Reading an antibody interface with the FAD assembly factor SdhE

The starting design is an antibody Fv, with heavy (HC) and light (LC) variable domains, that sits against a mostly helical face of the FAD assembly factor SdhE from Hyphomicrobiales. Nothing here is measured: structures and binding effects alike are computational predictions.

Target: MNDALIIRKKQLLYRANHRGIKEMDIIIGGYADAFIMDMPVDVLDEFEKIMSELDRDLLTWFVGEVEVPAHIKSPLFDTILQHTIDRQKNK

Starting design: VH: QITLKESGPTLVKPTQTLTLTCTFSGFSFRLPFIYISWIRQPPGKALEWLASINAADEKHYNPSLKSRLTVTKDTSKNQVVLTMTNMDPVDTATYYCARSLGSGFDYWGQGTLVTVSS VL: DIQMTQSPSSLSTSVGDRVTITCRASQDISDDLAWYQQKPGKAPKLLIYDATSLESGVASRFSGSGSGTDFTFTISSLQPEDVATYFCQQLYSYPLTFGQGTKLEIK

Predicted complex (target, then binder):
């Protein structure tokens, strides 16, 4: 893993854990904590795309209040949600 | 559309047990920051929080009433149930269920008035 | 337990006036405060969350400010439909507690 990729992952990890609302720290931050260092570049690109949306919009999509828009709907979005659900079950 | 609705008896005799059911729809009760709570309001008085339960089965009770309260959930039915024992006329109130995502109760049921009298 | 004290208990003012209601927490609650409107016979309606954030679909004449222990709710220009009781509520720690309410009337 080259130095530029490591720097990018650290920057995204920071952004994932410094959200505008606590709920996004739980979802986005929690997923990044577990997986960001192992993401290939294409997954990292998609993760950055998802986490760049407004936190209030992301919340309505993850809670299932509003249908996930086509540009965000993805296997990764579903995996982030499922990881959060699974994490609460192991408590 | 997100909805919550309280159901149960409207008249209860002193010493009886009250059981209220909150039936909700329009969101997925699967994330740990989603709480369904019971809140009551005696006629003309302030709101009083009773109990909360989240999707992970974490439960919180008003300590002044804790010995009398039980909250449970049935996720498959989208229901949360409150049981309150040893009802007394001072417990006469409108009982609400409400949802929180951690920042306030953004959706409330219409409420159900429970009267406790002989 | 965190006590929430509202001021004033009641208020009568005119359409178009600026309305200010205050809420004091008995200890620091950061910004974990909500404001509700309640009309007779109805459930409370969330207006403001996290002390300053306007709930979706709520009119822009409503606003909130403050953090820590001292919070303010403002209606910039009172409308006839704003006649209601207003409550603050902390979500910082259990037990969750509400202010006693402020009845707002038009004279």
């Amino acid at each position: 893993m080259n130095d530029a990729l490591i720097i990018r992952k650290k920057q995204l990890l920071y952004r994932a854990n410094h959200r505008g609302i606590k709920e996004m720290d739980i979802i986005i931050g929690g997923y990044a904590d577990a997986f960001i260092m192992d993401m290939p570049v294409d997954v990292l690109d998609e993760f950055e795309k998802i986490m760049s949306e407004l936190d209030r919009d992301l919340l309505t999509w993850f809670v299932g209040e509003v249908e996930v828009p086509a540009h965000i709907k993805s296997p990764l979005f579903d995996t982030i949600l499922q990881h959060t659900i699974d994490r609460q079950k192991n408590k | 559309q997100i909805t919550l609705k309280e159901s149960g008896p409207t008249l209860v005799k002193p010493t009886q047990t009250l059981t209220l059911t909150c039936t909700f729809s329009g969101f997925s009760f699967r994330l740990p920051f989603i709480y369904i709570s019971w809140i009551r309001q005696p006629p003309g008085k302030a709101l009083e929080w009773l109990a909360s339960i989240n999707a992970a089965d974490e439960k919180h009770y008003n300590p002044s009433l804790k010995s009398r309260l039980t909250v449970t959930k049935d996720t498959s039915k989208n229901q949360v149930v409150l049981t309150m024992t040893n009802m007394d006329p001072v417990d006469t109130a409108t009982y609400y269920c409400a949802r929180s995502l951690g920042s306030g109760f953004d959706y409330w049921g219409q409420g159900t008035l429970v009267t406790v009298s002989s | 337990d965190i006590q929430m004290t509202q001021s004033p208990s009641s208020l009568s003012t005119s359409v178009g006036d600026r309305v200010t209601i205050t809420c004091r927490a008995s200890q620091d609650i950061s910004d974990d405060l909500a404001w509700y409107q309640q009309k007779p016979g109805k459930a409370p309606k969330l207006l403001i969350y996290d002390a300053t954030s306007l709930e979706s679909g709520v009119a822009s004449r409503f606003s909130g400010s403050g953090s820590g222990t001292d919070f303010t709710f403002t209606i910039s220009s009172l409308q006839p439909e704003d006649v209601a009781t207003y409550f603050c509520q902390q979500l910082y720690s259990y037990p969750l507690t509400f202010g006693q309410g402020t009845k707002l009337e038009i004279k």

Residues are numbered sequentially along each chain, not by an antibody scheme. CDR-H1 lies across a largely nonpolar target patch that includes Ile26, Ile27, Leu59, Phe62, Val63 and Leu81. CDR-H3 reaches target Glu65, while the LC meets target Lys22 and Arg56. Each variant is compared with the baseline, the best design so far.

1. HC Phe33 rests against target Glu23, Ile26, Ile27, Leu59 and Val63. If HC Phe33Lys were made, would binding suffer? Yes, predicted binding suffers greatly, and the antibody can no longer be placed reliably. The likely cause is a charge replacing an aromatic ring among mostly hydrophobic neighbours.

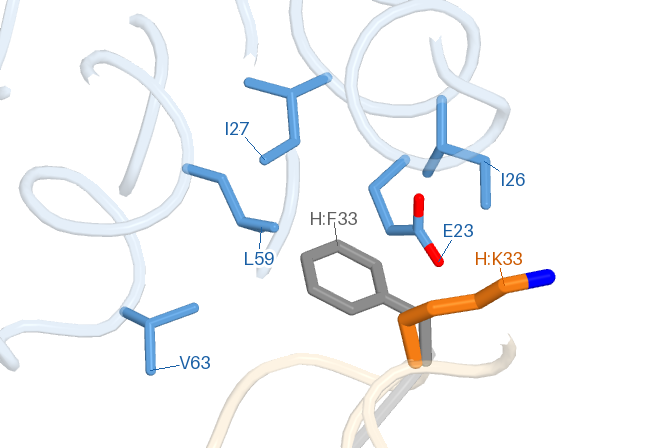
HC Phe33Lys laid onto the baseline pose, with the old side chain gray, the new one orange, and target Glu23, Ile26, Ile27, Leu59 and Val63 blue. Dashes in these pictures mark polar contacts in a single prediction; some don't hold up in repeat predictions, and the text doesn't count them.

2. LC Pro95, in CDR-L3, has no lasting contact with the target. Does LC Pro95Leu give a better binder, a worse one, or an equivalent? An equivalent, by prediction, so the baseline stays. Leucine also stays clear of the target, although HC Arg30 gains a hydrogen bond to the backbone of target Phe62.

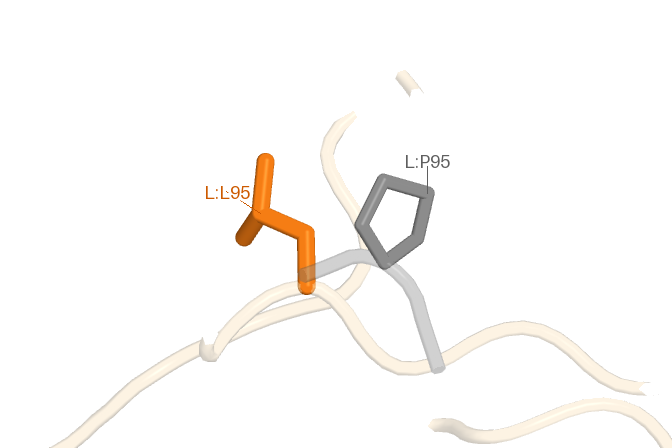
LC Pro95Leu, with no target residue near enough to draw.

3. HC Tyr107, in CDR-H3, grazes target Glu65. What is the likely effect of HC Tyr107Phe? Likely no real change, and it is not kept. The glancing contact disappears, as do the HC Leu101 contact with target Val63 and the LC Asp32 salt bridge to target Lys22, which suggests that these contribute little here.

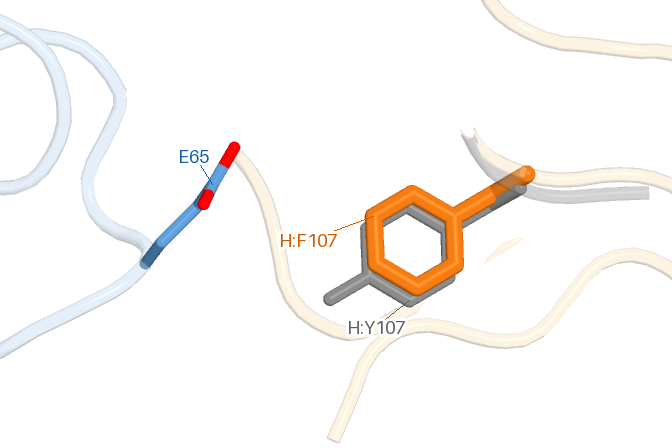
HC Tyr107Phe beside target Glu65.

4. HC Leu31, in CDR-H1, nestles among target Phe62, Val63, Leu81 and Thr84, while LC Glu55, in CDR-L2, forms a salt bridge with target Arg56. Would binding suffer with HC Leu31Asp/LC Glu55Ile? Yes, the computed loss is large, and no dependable pose emerges. Burying a carboxylate and removing a salt bridge could both be costly, and this variant cannot separate them.

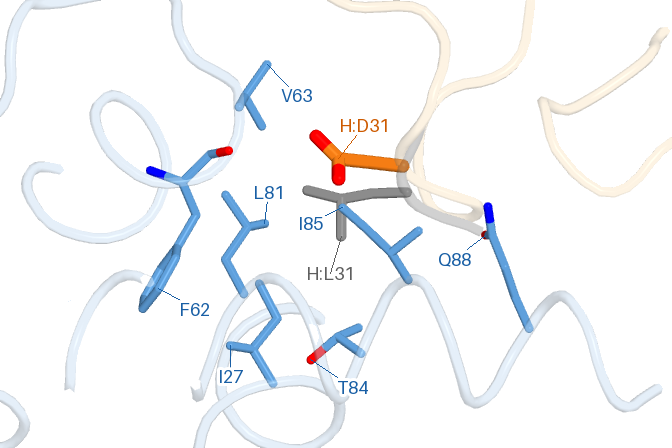
HC Leu31Asp laid onto the baseline pose near target Phe62, Val63, Leu81 and Thr84.

5. In CDR-H1, HC Pro32 leans on target Gln88, next to HC Phe33 on the nonpolar patch. Is HC Pro32Glu/Phe33Lys better, worse, or equivalent? It is a far worse binder in the prediction, with no trustworthy placement. The lysine alone already does severe damage, so the glutamate's effect remains unknown.

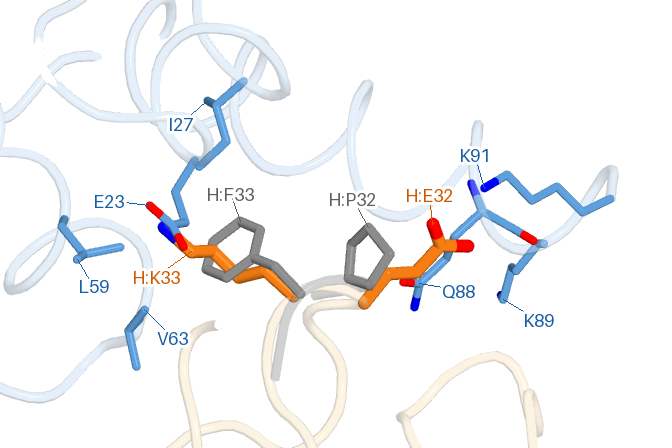
HC Pro32Glu/Phe33Lys laid onto the baseline pose near target Glu23, Ile27, Leu59, Val63 and Gln88.

6. Return to HC Leu31 and its niche by target Phe62, Val63 and Leu81. What is HC Leu31Asn likely to do? A large loss in binding is expected, and the pose becomes uncertain. Asparagine is uncharged and close to leucine in size, so polarity alone seems enough to spoil this site.

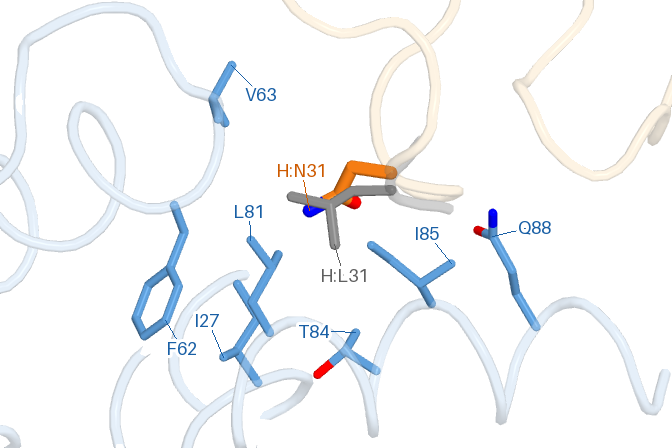
HC Leu31Asn laid onto the baseline pose near target Phe62, Val63, Leu81 and Thr84.

7. HC Ser28, in CDR-H1, shares a backbone-to-backbone hydrogen bond with target Val63, and HC Leu101, in CDR-H3, touches target Leu59 and Val63. If HC Ser28Glu/Leu101Phe were made, would binding suffer? No, it is predicted to hold steady, and the baseline stands. Both positions keep their contacts, and HC Arg30 again bonds to the backbone of target Phe62. Plausibly the backbone bond tolerates a new side chain and phenylalanine stands in for leucine, though opposing effects could cancel.

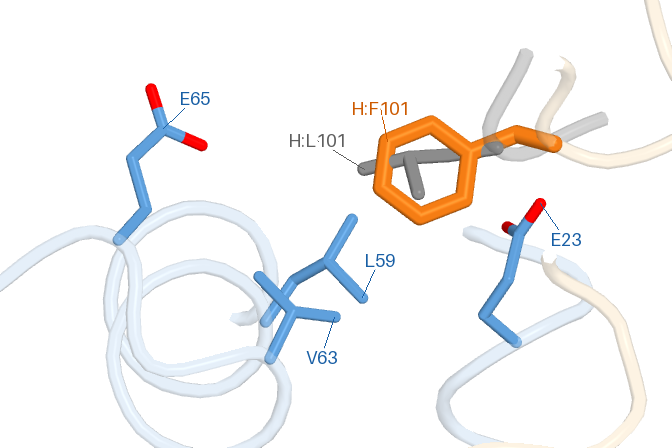
HC Leu101Phe with target Glu23, Leu59, Val63 and Glu65.

8. HC His60, in CDR-H2, makes no persistent target contact. How would you rate HC His60Asn: better, worse, or equivalent? It is modelled as equivalent and is not carried forward. Asparagine finds no target partner either, which probably explains the indifference.

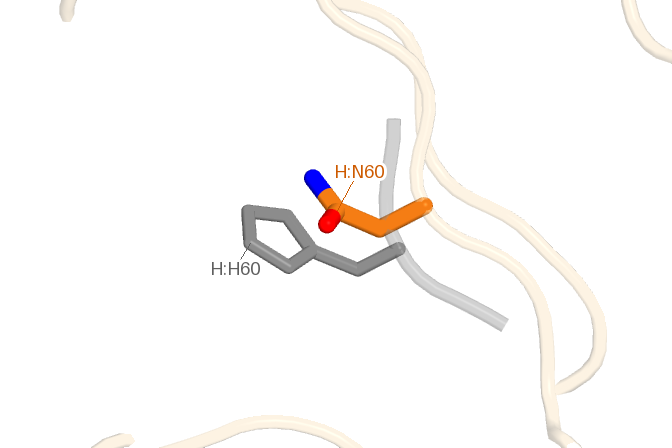
HC His60Asn, with no target residue near enough to draw.

9. HC Phe33 presents its ring to target Ile26, Ile27, Leu59 and Val63. What is the likely effect of HC Phe33His? Predicted binding falls sharply, without a reliable pose. Histidine is aromatic but smaller and more polar, so together with the lysine result this points to a need for hydrophobic bulk.

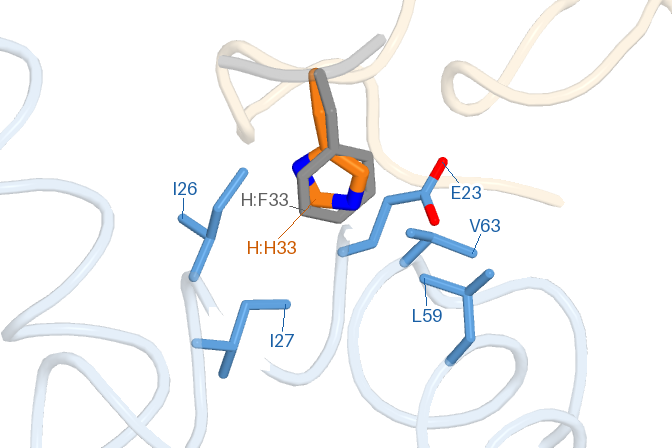
HC Phe33His with target Glu23, Ile26, Ile27, Leu59 and Val63.

10. HC Ile34, in CDR-H1, lies against target Val63, and LC Glu55 pairs with target Arg56. Would HC Ile34Leu/LC Glu55Gln hurt binding? No, predicted binding actually improves, and this becomes the baseline. The leucine only brushes target Val63, HC Leu101 loses its packing there, and the glutamine has no stable contact. However, HC Leu31 now reaches target Ile27, and HC Pro32 reaches target Thr84. CDR-H1 may be seated better and the salt bridge looks dispensable, but neither substitution can take the credit alone.

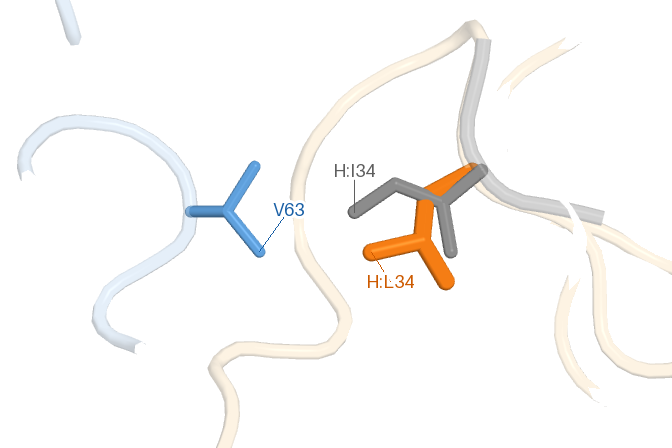
HC Ile34Leu beside target Val63.

11. HC Ser28 still holds target Val63 through its backbone. Is HC Ser28Lys a better binder, a worse one, or an equivalent? A far better one, as computed, and it becomes the baseline. The backbone bond persists, while HC Arg30 gains hydrogen bonds to the backbones of target Trp61 and Phe62 and settles against target Leu81. The Phe62 bond appears without benefit in variants 2 and 7, so the fuller engagement of the arginine is the likelier explanation. The contacts do not show how lysine encourages it.

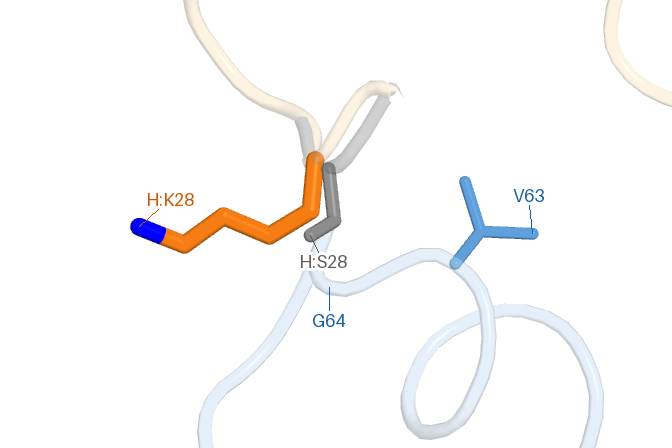
HC Ser28Lys with target Val63 and Gly64.

12. HC Leu101 now only skims target Glu23, Leu59 and Val63. What should we expect from HC Leu101Asn? A predicted loss in binding, so leucine stays. Asparagine hydrogen-bonds to target Glu23, and HC Phe27 and Phe33 gain contact with target Val63. Yet HC Ser103 loses its own bond to target Glu23, and LC Asp50 its packing against target Lys22. The variant may merely trade one hydrogen bond for another while giving up nonpolar surface.

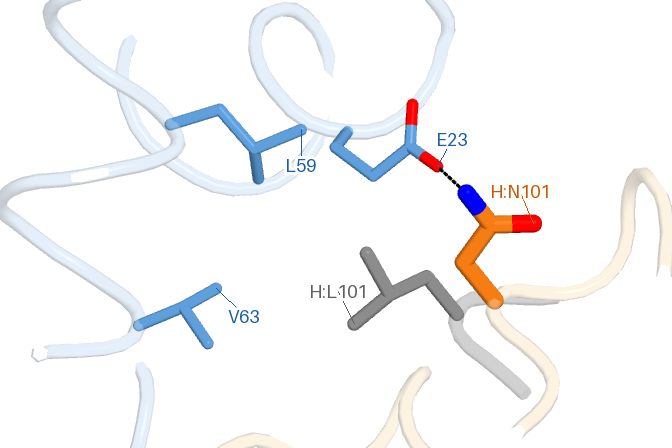
HC Leu101Asn with target Glu23, Leu59 and Val63.

13. HC Pro32 sits against target Thr84 and Gln88. If HC Pro32Thr were made, would binding suffer? Yes, modelled binding weakens, and proline is retained. Threonine hydrogen-bonds to target Gln88 through both backbone and side chain, and HC Phe27 and Leu34 add contacts. However, HC Arg30, Leu31 and Phe33 let go of target Trp61, Ile27 and Ile26, respectively. Proline's rigidity probably keeps these neighbours in position.

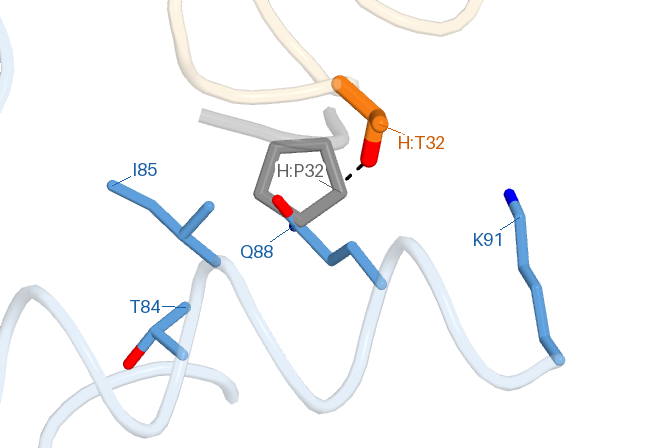
HC Pro32Thr with target Thr84, Ile85, Gln88 and Lys91.

14. HC Arg99, in CDR-H3, forms a salt bridge with target Glu65. Is HC Arg99Glu better, worse, or equivalent? It is predicted to be far worse and is dropped. Glutamate finds no target partner, and HC Leu31 slips from target Ile27 and Thr84, although HC Leu101 regains target Val63. The charge reversal likely turns attraction into repulsion.

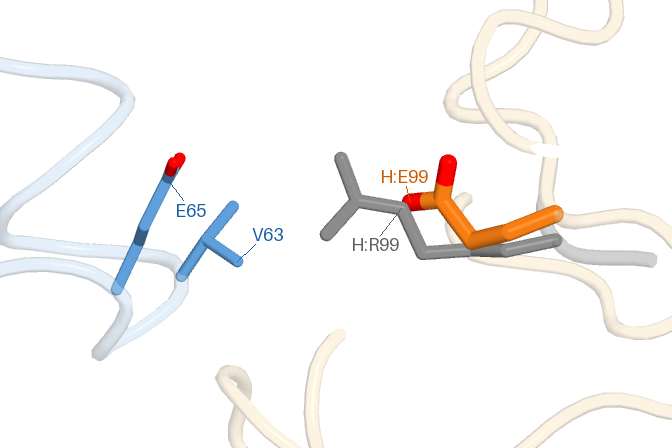
HC Arg99Glu with target Val63 and Glu65.

15. HC Arg30, in CDR-H1, bonds to the backbones of target Trp61 and Phe62 and lies along target Leu81 and Ile85. What is the likely effect of HC Arg30Ser? A large loss in computed binding, so arginine stays. Serine keeps only the Ile85 contact, and LC Asp50 loses its salt bridge and packing with target Lys22. New HC Lys28 contacts with target Val63 and Gly64 do not compensate. Serine is presumably too short to do the arginine's work.

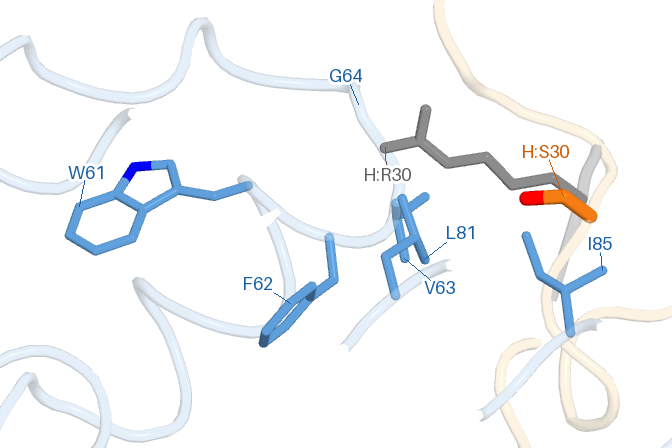
HC Arg30Ser with target Trp61, Phe62, Leu81 and Ile85.

16. HC Gly102, in CDR-H3, has no consistent target contact. Would binding suffer with HC Gly102Val? No, it is expected to improve, and this becomes the baseline. Valine presses against target Lys22 and Glu23 and makes a backbone hydrogen bond to the latter. HC Leu101 and Ser103 also engage that glutamate more fully, while HC Phe33 loses target Leu59. The added side chain seems to fill unused space and may steady the loop.

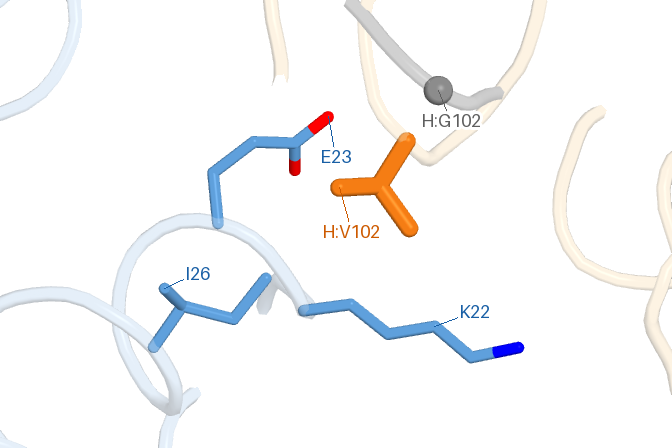
HC Gly102Val with target Lys22, Glu23 and Ile26.

17. LC Leu91 and Tyr92, in CDR-L3, have no sustained contact with the target. Is LC Leu91Glu/Tyr92Val better, worse, or equivalent? Far worse, by prediction, so the baseline stays. Neither new residue engages the target, yet HC Leu31, Phe33 and Leu101 lose target Thr84, Ile26 and Glu23, respectively, with the last two picking up target Leu59 and Val63. Support for the HC loops may be disturbed, but the contacts do not establish how, or by which substitution.

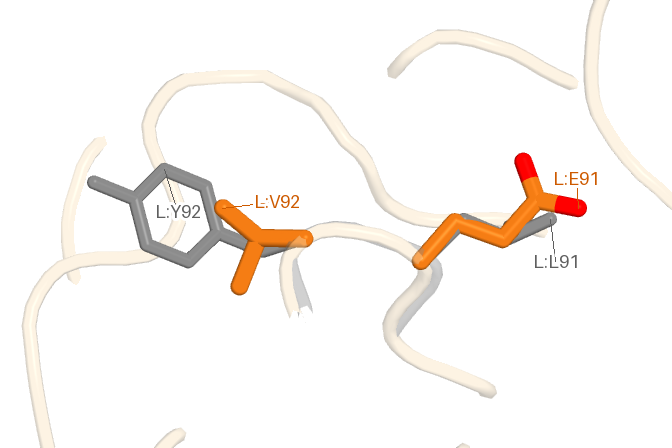
LC Leu91Glu/Tyr92Val, with the earlier binder laid onto the variant's pose and no target residue near enough to draw.

The best design overall is variant 16, which carries HC Ser28Lys/Ile34Leu/Gly102Val and LC Glu55Gln. It is predicted to bind far better than the start, with a confidently modelled interface.

Final design: VH: QITLKESGPTLVKPTQTLTLTCTFSGFKFRLPFLYISWIRQPPGKALEWLASINAADEKHYNPSLKSRLTVTKDTSKNQVVLTMTNMDPVDTATYYCARSLVSGFDYWGQGTLVTVSS VL: DIQMTQSPSSLSTSVGDRVTITCRASQDISDDLAWYQQKPGKAPKLLIYDATSLQSGVASRFSGSGSGTDFTFTISSLQPEDVATYFCQQLYSYPLTFGQGTKLEIK

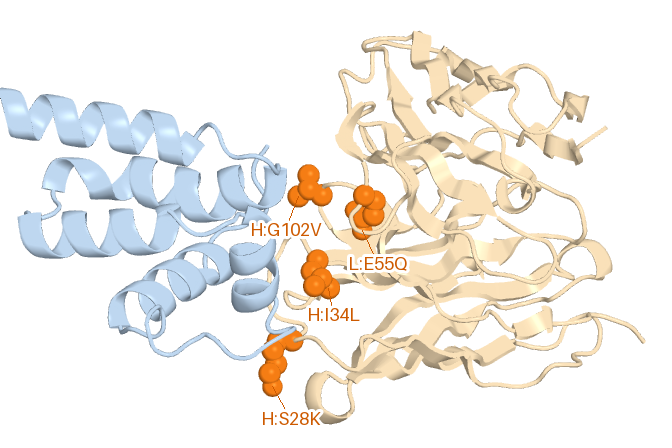
The whole final complex, with the target pale blue, the binder pale orange, and side chains that differ from the start as orange spheres.

What does this target want from a binder? The predictions favor hydrophobic side chains at HC 31 and 33, here leucine and phenylalanine, on its nonpolar patch, with proline between them. They favor arginine at HC 30 to reach the backbone of target Trp61 and Phe62, lysine at HC 28, and arginine at HC 99 opposite target Glu65. In CDR-H3, they prefer a nonpolar residue at HC 101 and valine over glycine at HC 102. In the final model, HC Ser103 also hydrogen-bonds to target Glu23 and LC Asp31, Asp32 and Asp50 pair with target Lys22, although no substitution tests these positions.

The predictions disfavor polar or charged residues at HC 31 and 33, an acid facing target Glu65, and hydrogen bonds gained at the expense of neighbouring contacts. They also call for care at LC 91 and 92, where a paired change costs predicted binding without any steady contact with the target.